# Side-chain requirements for a minibinder against the 14 kDa subunit of replication protein A

The site considered here, on the human replication protein A 14 kDa subunit, sets aliphatic and aromatic side chains among many charged ones, mostly acidic. A binder must cover the nonpolar surface while leaving those charges either solvated or paired. The starting design, a 78-residue minibinder, meets the site with two helices. All structures and binding effects are computed rather than measured, and may be mistaken.

Target sequence: VDMMDLPRSRINAGMLAQFIDKPVCFVGRLEKIHPTGKMFILSDGEGKNGTIELMEPLDEEISGIVEVVGRVTAKATILCTSYVQFKEDSHPFDLGLYNEAVKIIHDFPQFYPLGIVQHD

Starting binder sequence: MLEEVRRQLRIEEGELKRLVRFMKRAKADDDKSANADAAIESAVQKLVAAIDRFSALSRLKTRLEREQEFRRRNGLPQ

Modelled complex:
Amino acid sequence: VDMMDLPRSRINAGMLAQFIDKPVCFVGRLEKIHPTGKMFILSDGEGKNGTIELMEPLDEEISGIVEVVGRVTAKATILCTSYVQFKEDSHPFDLGLYNEAVKIIHDFPQFYPLGIVQHD
Amino acid sequence: MLEEVRRQLRIEEGELKRLVRFMKRAKADDDKSANADAAIESAVQKLVAAIDRFSALSRLKTRLEREQEFRRRNGLPQ
Repeated sequence: VDMMDLPRSRINAGMLAQFIDKPVCFVGRLEKIHPTGKMFILSDGEGKNGTIELMEPLDEEISGIVEVVGRVTAKATILCTSYVQFKEDSHPFDLGLYNEAVKIIHDFPQFYPLGIVQHD
Repeated sequence: MLEEVRRQLRIEEGELKRLVRFMKRAKADDDKSANADAAIESAVQKLVAAIDRFSALSRLKTRLEREQEFRRRNGLPQ
């Protein structure tokens, strides 16, 4: 039973260690695919790398900007549950703007309920 | 449909830029008044919503572009 789809925190690579075991959404540019196809690396909008782990090898070519939904592992990687590629055209996805928006929201965790848990 | 999605993306990009600029200024200011807190809370809520819309539109644009390319390659109506 899907009691509720737990909301996912939007984070960048610098926040991974703070979100261990949390559901997250990560957007980055593809840098490398491991030869096994079970791991790939995305760089965020400030050039820091996040490692994405897959339960099954990739069965398609991926490139460009990828949005990943998953859970942060104890190694500060993301175990991917799903991903979507953003195809680039004459108006590419502004990853830098996205990163700035994510960063500034996390500077106000008292108003962002999906940020680092700051209990009472 | 695709052109409308592109137009909406440009609108959301503008909204993101505006809100990010506002919040950066608010972070730099040393104003702890109740009015400042209320404005910041509102801006955070708006920014979260705008990020979500920006992402959703980006996914939709990608799907529509793939559908258009499929029709083009197969000689189907656009």

Each design is made from, and compared with, the best one so far, called the baseline. Replacements are always in the binder.

## 1. Positions 23 and 51

Changing methionine 23 to tryptophan and isoleucine 51 to phenylalanine makes predicted binding far weaker, and neither is kept. Trp23 loses methionine's contact with target Ile105, while Phe51 retains isoleucine's partners and adds a backbone hydrogen bond with target Arg10. Binder Glu13 and Leu16 also lose contacts, suggesting that the added bulk disturbs the seating of the first helix.

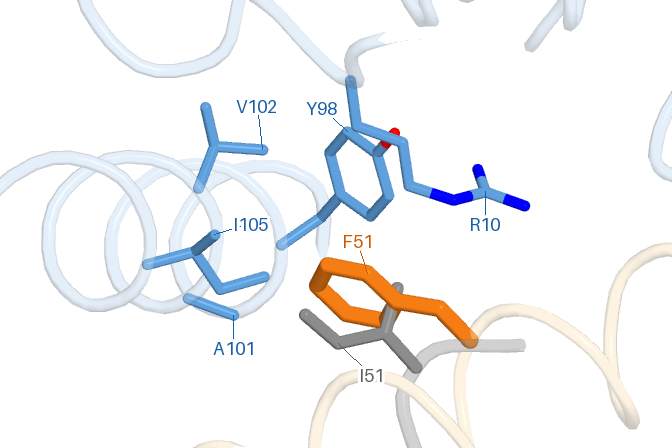
Isoleucine 51 (gray) to phenylalanine (orange), with target Arg10, Tyr98, Ala101 and Ile105 in blue. Each close-up shows one of several predicted models, with close polar atoms joined by dashes; the discussion ignores those that don't recur across predictions.

## 2. Positions 13 and 23

The design with glutamate 13 to glutamine and methionine 23 to histidine ranks far lower and is discarded. Gln13 gives up a hydrogen bond to target His91. Where methionine reaches target Ile104, Ile105 and Phe108, histidine meets only Ile104. A polar ring may suit this hydrophobic patch poorly, although either replacement could be responsible.

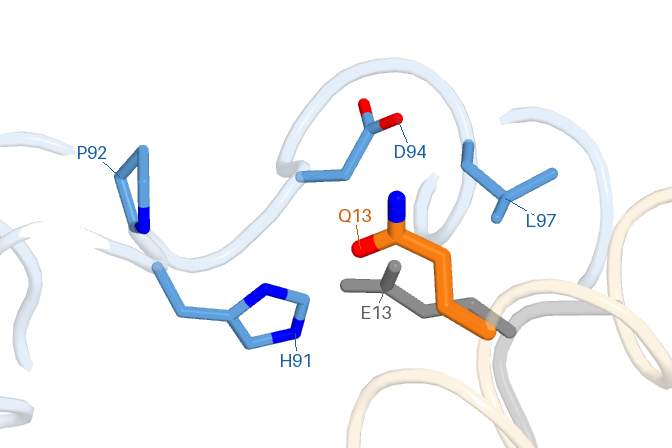
Glutamate 13 to glutamine, with target His91, Pro92, Asp94 and Leu97.

## 3. Positions 17 and 65

With lysine 17 to arginine and glutamate 65 to methionine, the binder is predicted to bind more tightly and becomes the baseline. Arg17 stays against target Leu97 and adds a salt bridge to Asp94. Met65 removes a negative charge from beside target Asp89 and rests against that residue and Lys87. Both plausibly improve the match to an acidic surface.

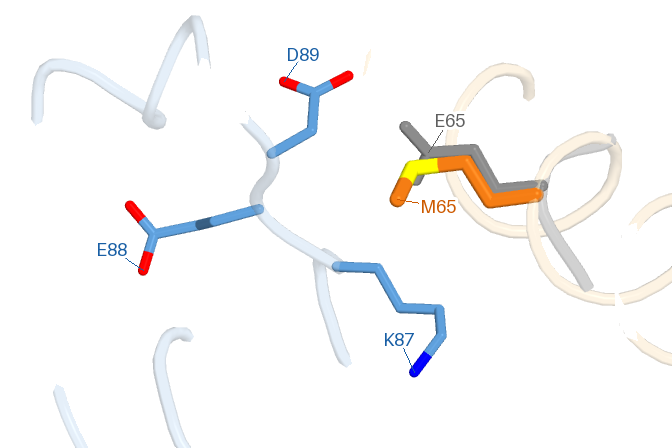
Glutamate 65 to methionine, with target Lys87, Glu88 and Asp89.

## 4. Positions 52 and 58

Aspartate 52 to glutamate and serine 58 to methionine leave predicted binding about the same, so the baseline stands. Glu52 preserves the salt bridge to target Arg10, and Met58 meets target Phe86 and Phe93, as serine does. The longer side chains appear mostly to reproduce existing interactions.

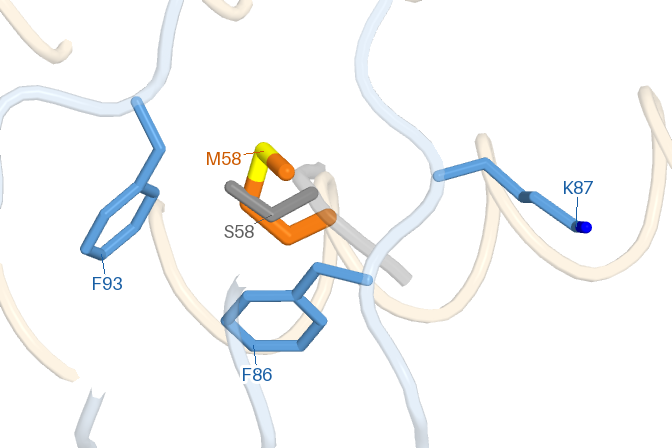
Serine 58 to methionine, with target Phe86, Lys87 and Phe93.

## 5. Positions 10 and 51

Together, arginine 10 to leucine and isoleucine 51 to tryptophan are predicted to be harmful and are dropped. Leu10 still touches target His91, but binder Glu13 loses its hydrogen bond there. Trp51 exchanges target Ala101 for Val102 and Ile105. As in design 1, an aromatic ring at position 51 may be too bulky to lie well against the target helix.

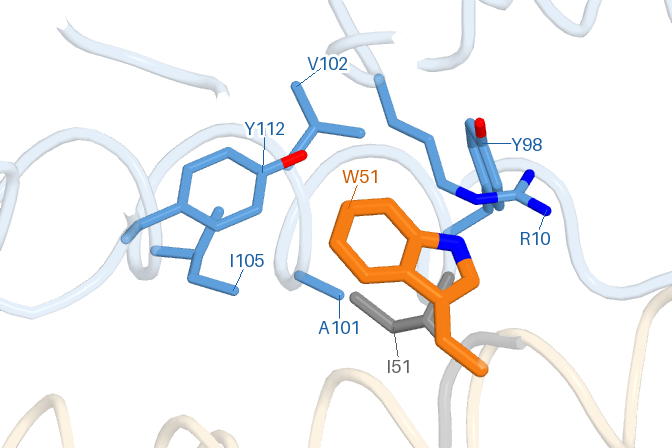
Isoleucine 51 to tryptophan, with target Arg10, Tyr98, Ala101, Val102 and Ile105.

## 6. Positions 45 and 66

The design carrying glutamine 45 to arginine and arginine 66 to glutamate ranks roughly level with the baseline and is not adopted. Neither residue at position 45 engages the target consistently. Glu66, like arginine, lies against target Lys87, and the reversed charge yields no salt bridge.

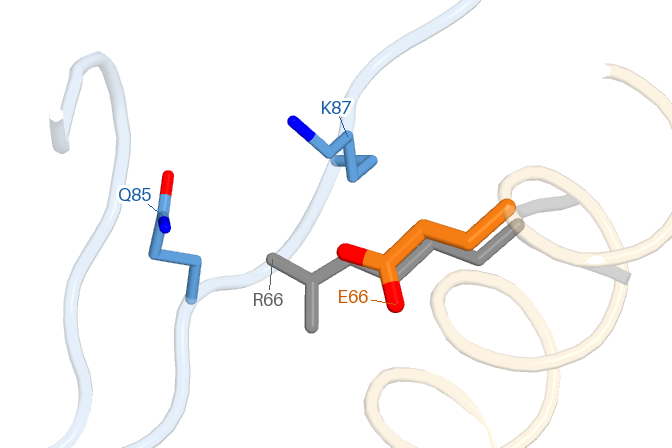
Arginine 66 to glutamate, with target Gln85 and Lys87.

## 7. Positions 16 and 37

Leucine 16 to glutamate with aspartate 37 to valine scores slightly above the baseline, and both carry forward. Glu16 largely gives up leucine's contact with target Leu97. Val37 sits against target Phe111, as aspartate does. A nonpolar group probably suits that ring better than a carboxylate, though the pair does not isolate this effect.

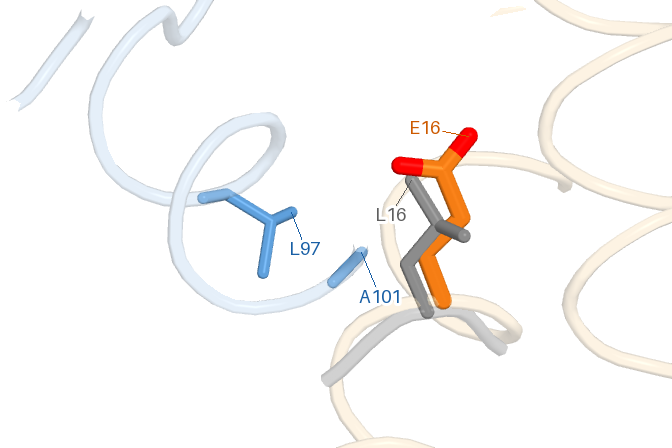
Leucine 16 to glutamate, with target Leu97 and Ala101.

## 8. Positions 47 and 58

After changing leucine 47 to threonine and serine 58 to leucine, predicted binding is weaker, and the baseline is retained. Leu47 spans target Ala101 and Ile105, whereas the shorter, more polar threonine reaches only Ile105. Leu58 keeps target Phe86 and adds Phe93, so lost hydrophobic coverage at position 47 seems the likelier cause.

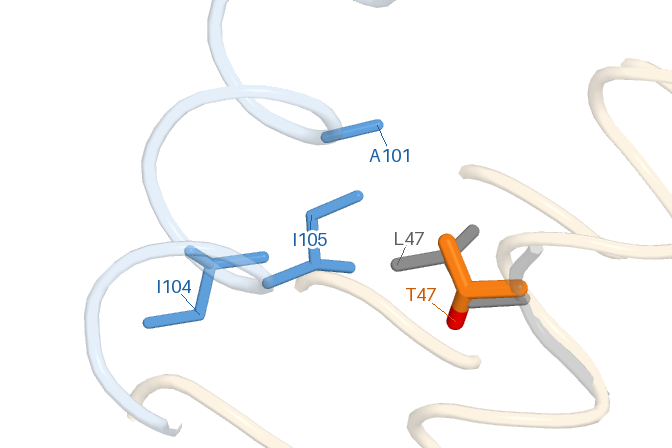
Leucine 47 to threonine, with target Ala101, Ile104 and Ile105.

## 9. Positions 44 and 59

Valine 44 to tryptophan and arginine 59 to asparagine are jointly predicted to be harmless, with no advantage to carry forward. Valine contacts target Phe108 and Phe111; tryptophan covers Ile105, Phe111 and Tyr112 and hydrogen bonds to the target backbone. Asn59 keeps target Val84 but loses the salt bridge to Glu67. Gains and losses may cancel, or both may be small.

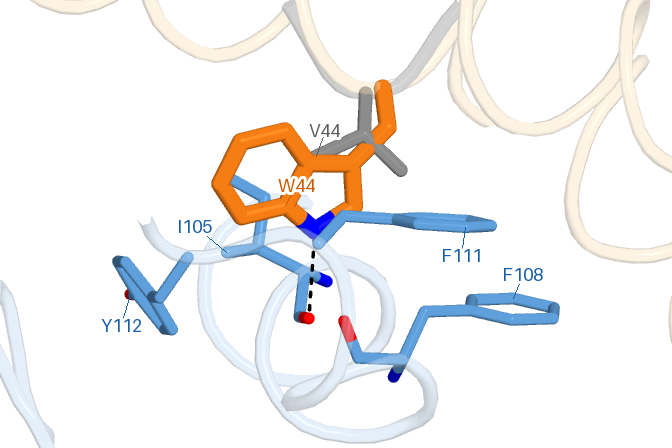
Valine 44 to tryptophan, with target Ile105, Phe108, Phe111 and Tyr112.

## 10. Positions 51 and 59

Combining isoleucine 51 to methionine with arginine 59 to alanine gives a design that ranks slightly higher and becomes the baseline. Met51 retains target Arg10, Tyr98 and Ala101, while Ala59 forfeits the salt bridge to target Glu67 and only grazes Val84 and Phe86. These contacts do not explain the gain. Possibly the flexible, unbranched methionine fits more easily than isoleucine or a rigid ring.

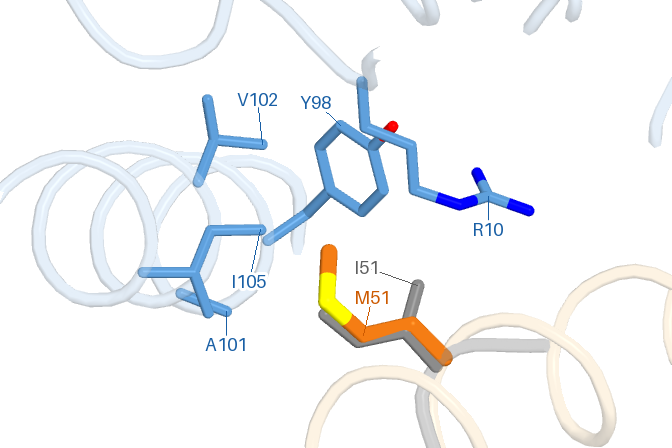
Isoleucine 51 to methionine, with target Arg10, Tyr98, Ala101 and Ile105.

## 11. Positions 17 and 58

With arginine 17 to serine and serine 58 to alanine, predicted binding is essentially unchanged, and neither is retained. Ser17 remains against target Leu97 without the salt bridge to Asp94, and Ala58 maintains contact with target Phe86. The bridge thus appears dispensable, which suggests, without proving, that Met65 matters more in design 3.

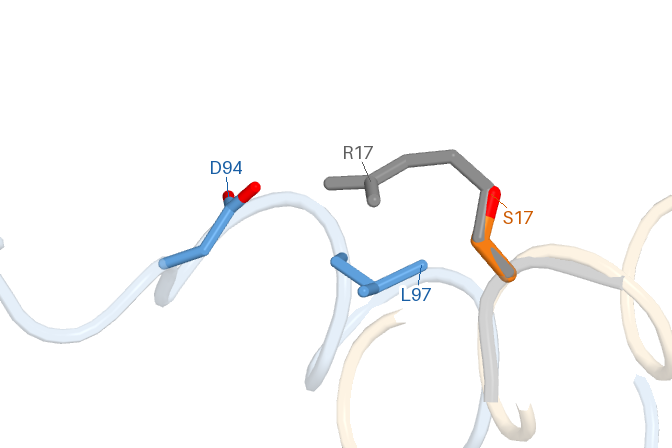
Arginine 17 to serine, with target Asp94 and Leu97.

## 12. Positions 62 and 65

Threonine 62 to valine with methionine 65 to glutamine scores below the baseline and is set aside. Valine resembles threonine in shape but lacks its hydroxyl, and the hydrogen bonds to the backbone of target Gln85 and Lys87 disappear. Gln65 trades contact with target Lys87 for a hydrogen bond to Asp89, apparently too little compensation for the looser hold on this segment.

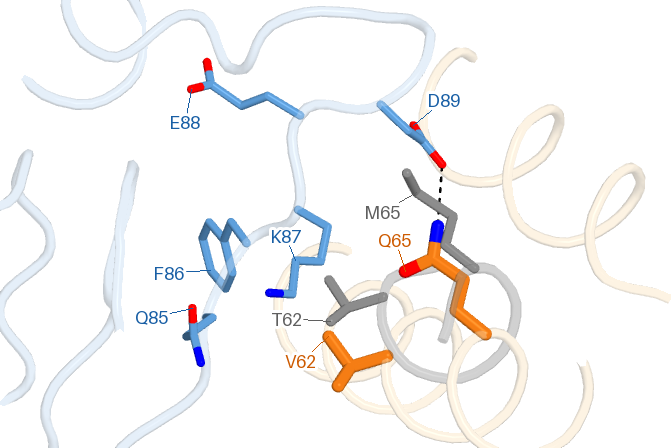
Threonine 62 to valine and methionine 65 to glutamine, with target Gln85, Lys87 and Asp89.

## 13. Positions 40 and 66

A binder bearing isoleucine 40 to phenylalanine and arginine 66 to serine is predicted to bind more weakly, leaving the baseline in place. Position 66 has only marginal contact either way. Phe40 keeps target Phe108 and Phe111, but binder Met23 loses its own contact with Phe108. The larger ring may crowd a neighbor off the surface they share.

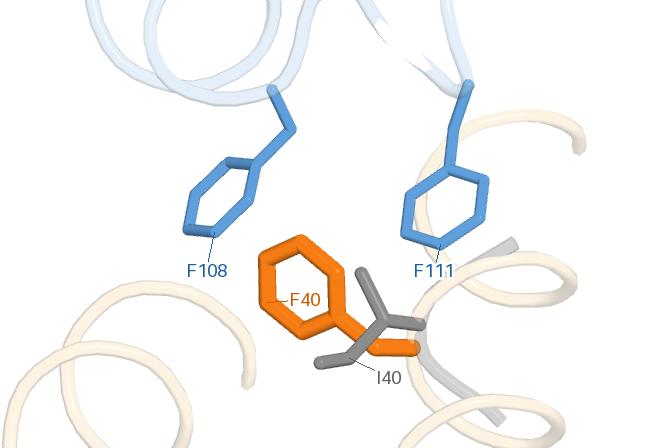
Isoleucine 40 to phenylalanine, with target Phe108 and Phe111.

## 14. Positions 23 and 66

Methionine 23 to valine with arginine 66 to glutamine ranks about equal to the baseline and is not taken forward. Gln66 settles against target Lys87. Val23 loses target Ile105 but holds Ile104 and Phe108. Tryptophan has those same partners in design 1, so modest size and nonpolar character may matter more here than reaching Ile105.

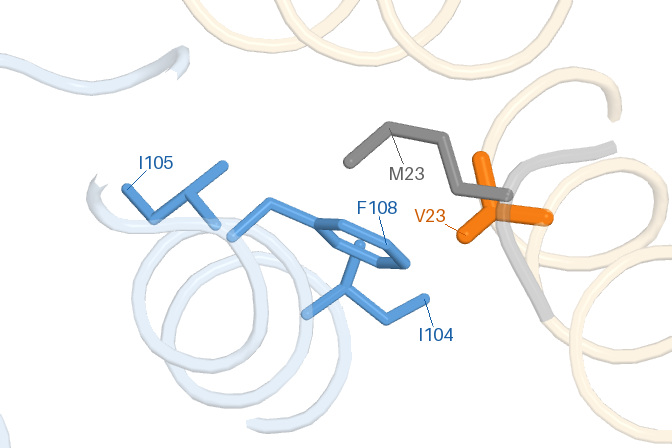
Methionine 23 to valine, with target Ile104, Ile105 and Phe108.

## The resulting interface

Design 10 is the best overall and is predicted to bind far more tightly than the start. It carries lysine 17 to arginine, glutamate 65 to methionine, leucine 16 to glutamate, aspartate 37 to valine, isoleucine 51 to methionine and arginine 59 to alanine.

Final sequence: MLEEVRRQLRIEEGEERRLVRFMKRAKADDDKSANAVAAIESAVQKLVAAMDRFSALSALKTRLMREQEFRRRNGLPQ

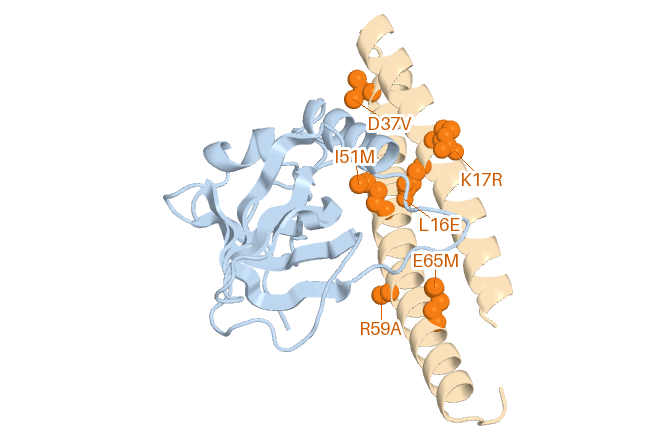
The final complex, with the target pale blue, the binder pale orange and side chains that differ from the start as orange spheres.

Because replacements come in pairs, preferences at single positions remain inferences. The predictions favor an aliphatic core of moderate size: binder Met23, Leu47 and Met51 along the target surface from Tyr98 to Phe108, with Val37, Ile40 and Val44 around target Phe111. Valine appears tolerated at position 23, and tryptophan at 44.

Around this core, the favored design keeps hydrogen bonds from binder Glu13 to target His91 and from binder Thr62 to the target backbone, and places an uncharged methionine at position 65. It also retains salt bridges from binder Arg6, Lys24, Lys27 and Lys61 to target carboxylates, though these go untested, and from binder Asp52 to target Arg10. Binder positions 17, 45, 58, 59 and 66 appear more permissive.

The predictions disfavor aromatic rings at binder positions 23, 40 and 51, a short polar residue at 47, loss of the hydroxyl at 62, and a carboxylate at 65 beside target Asp89.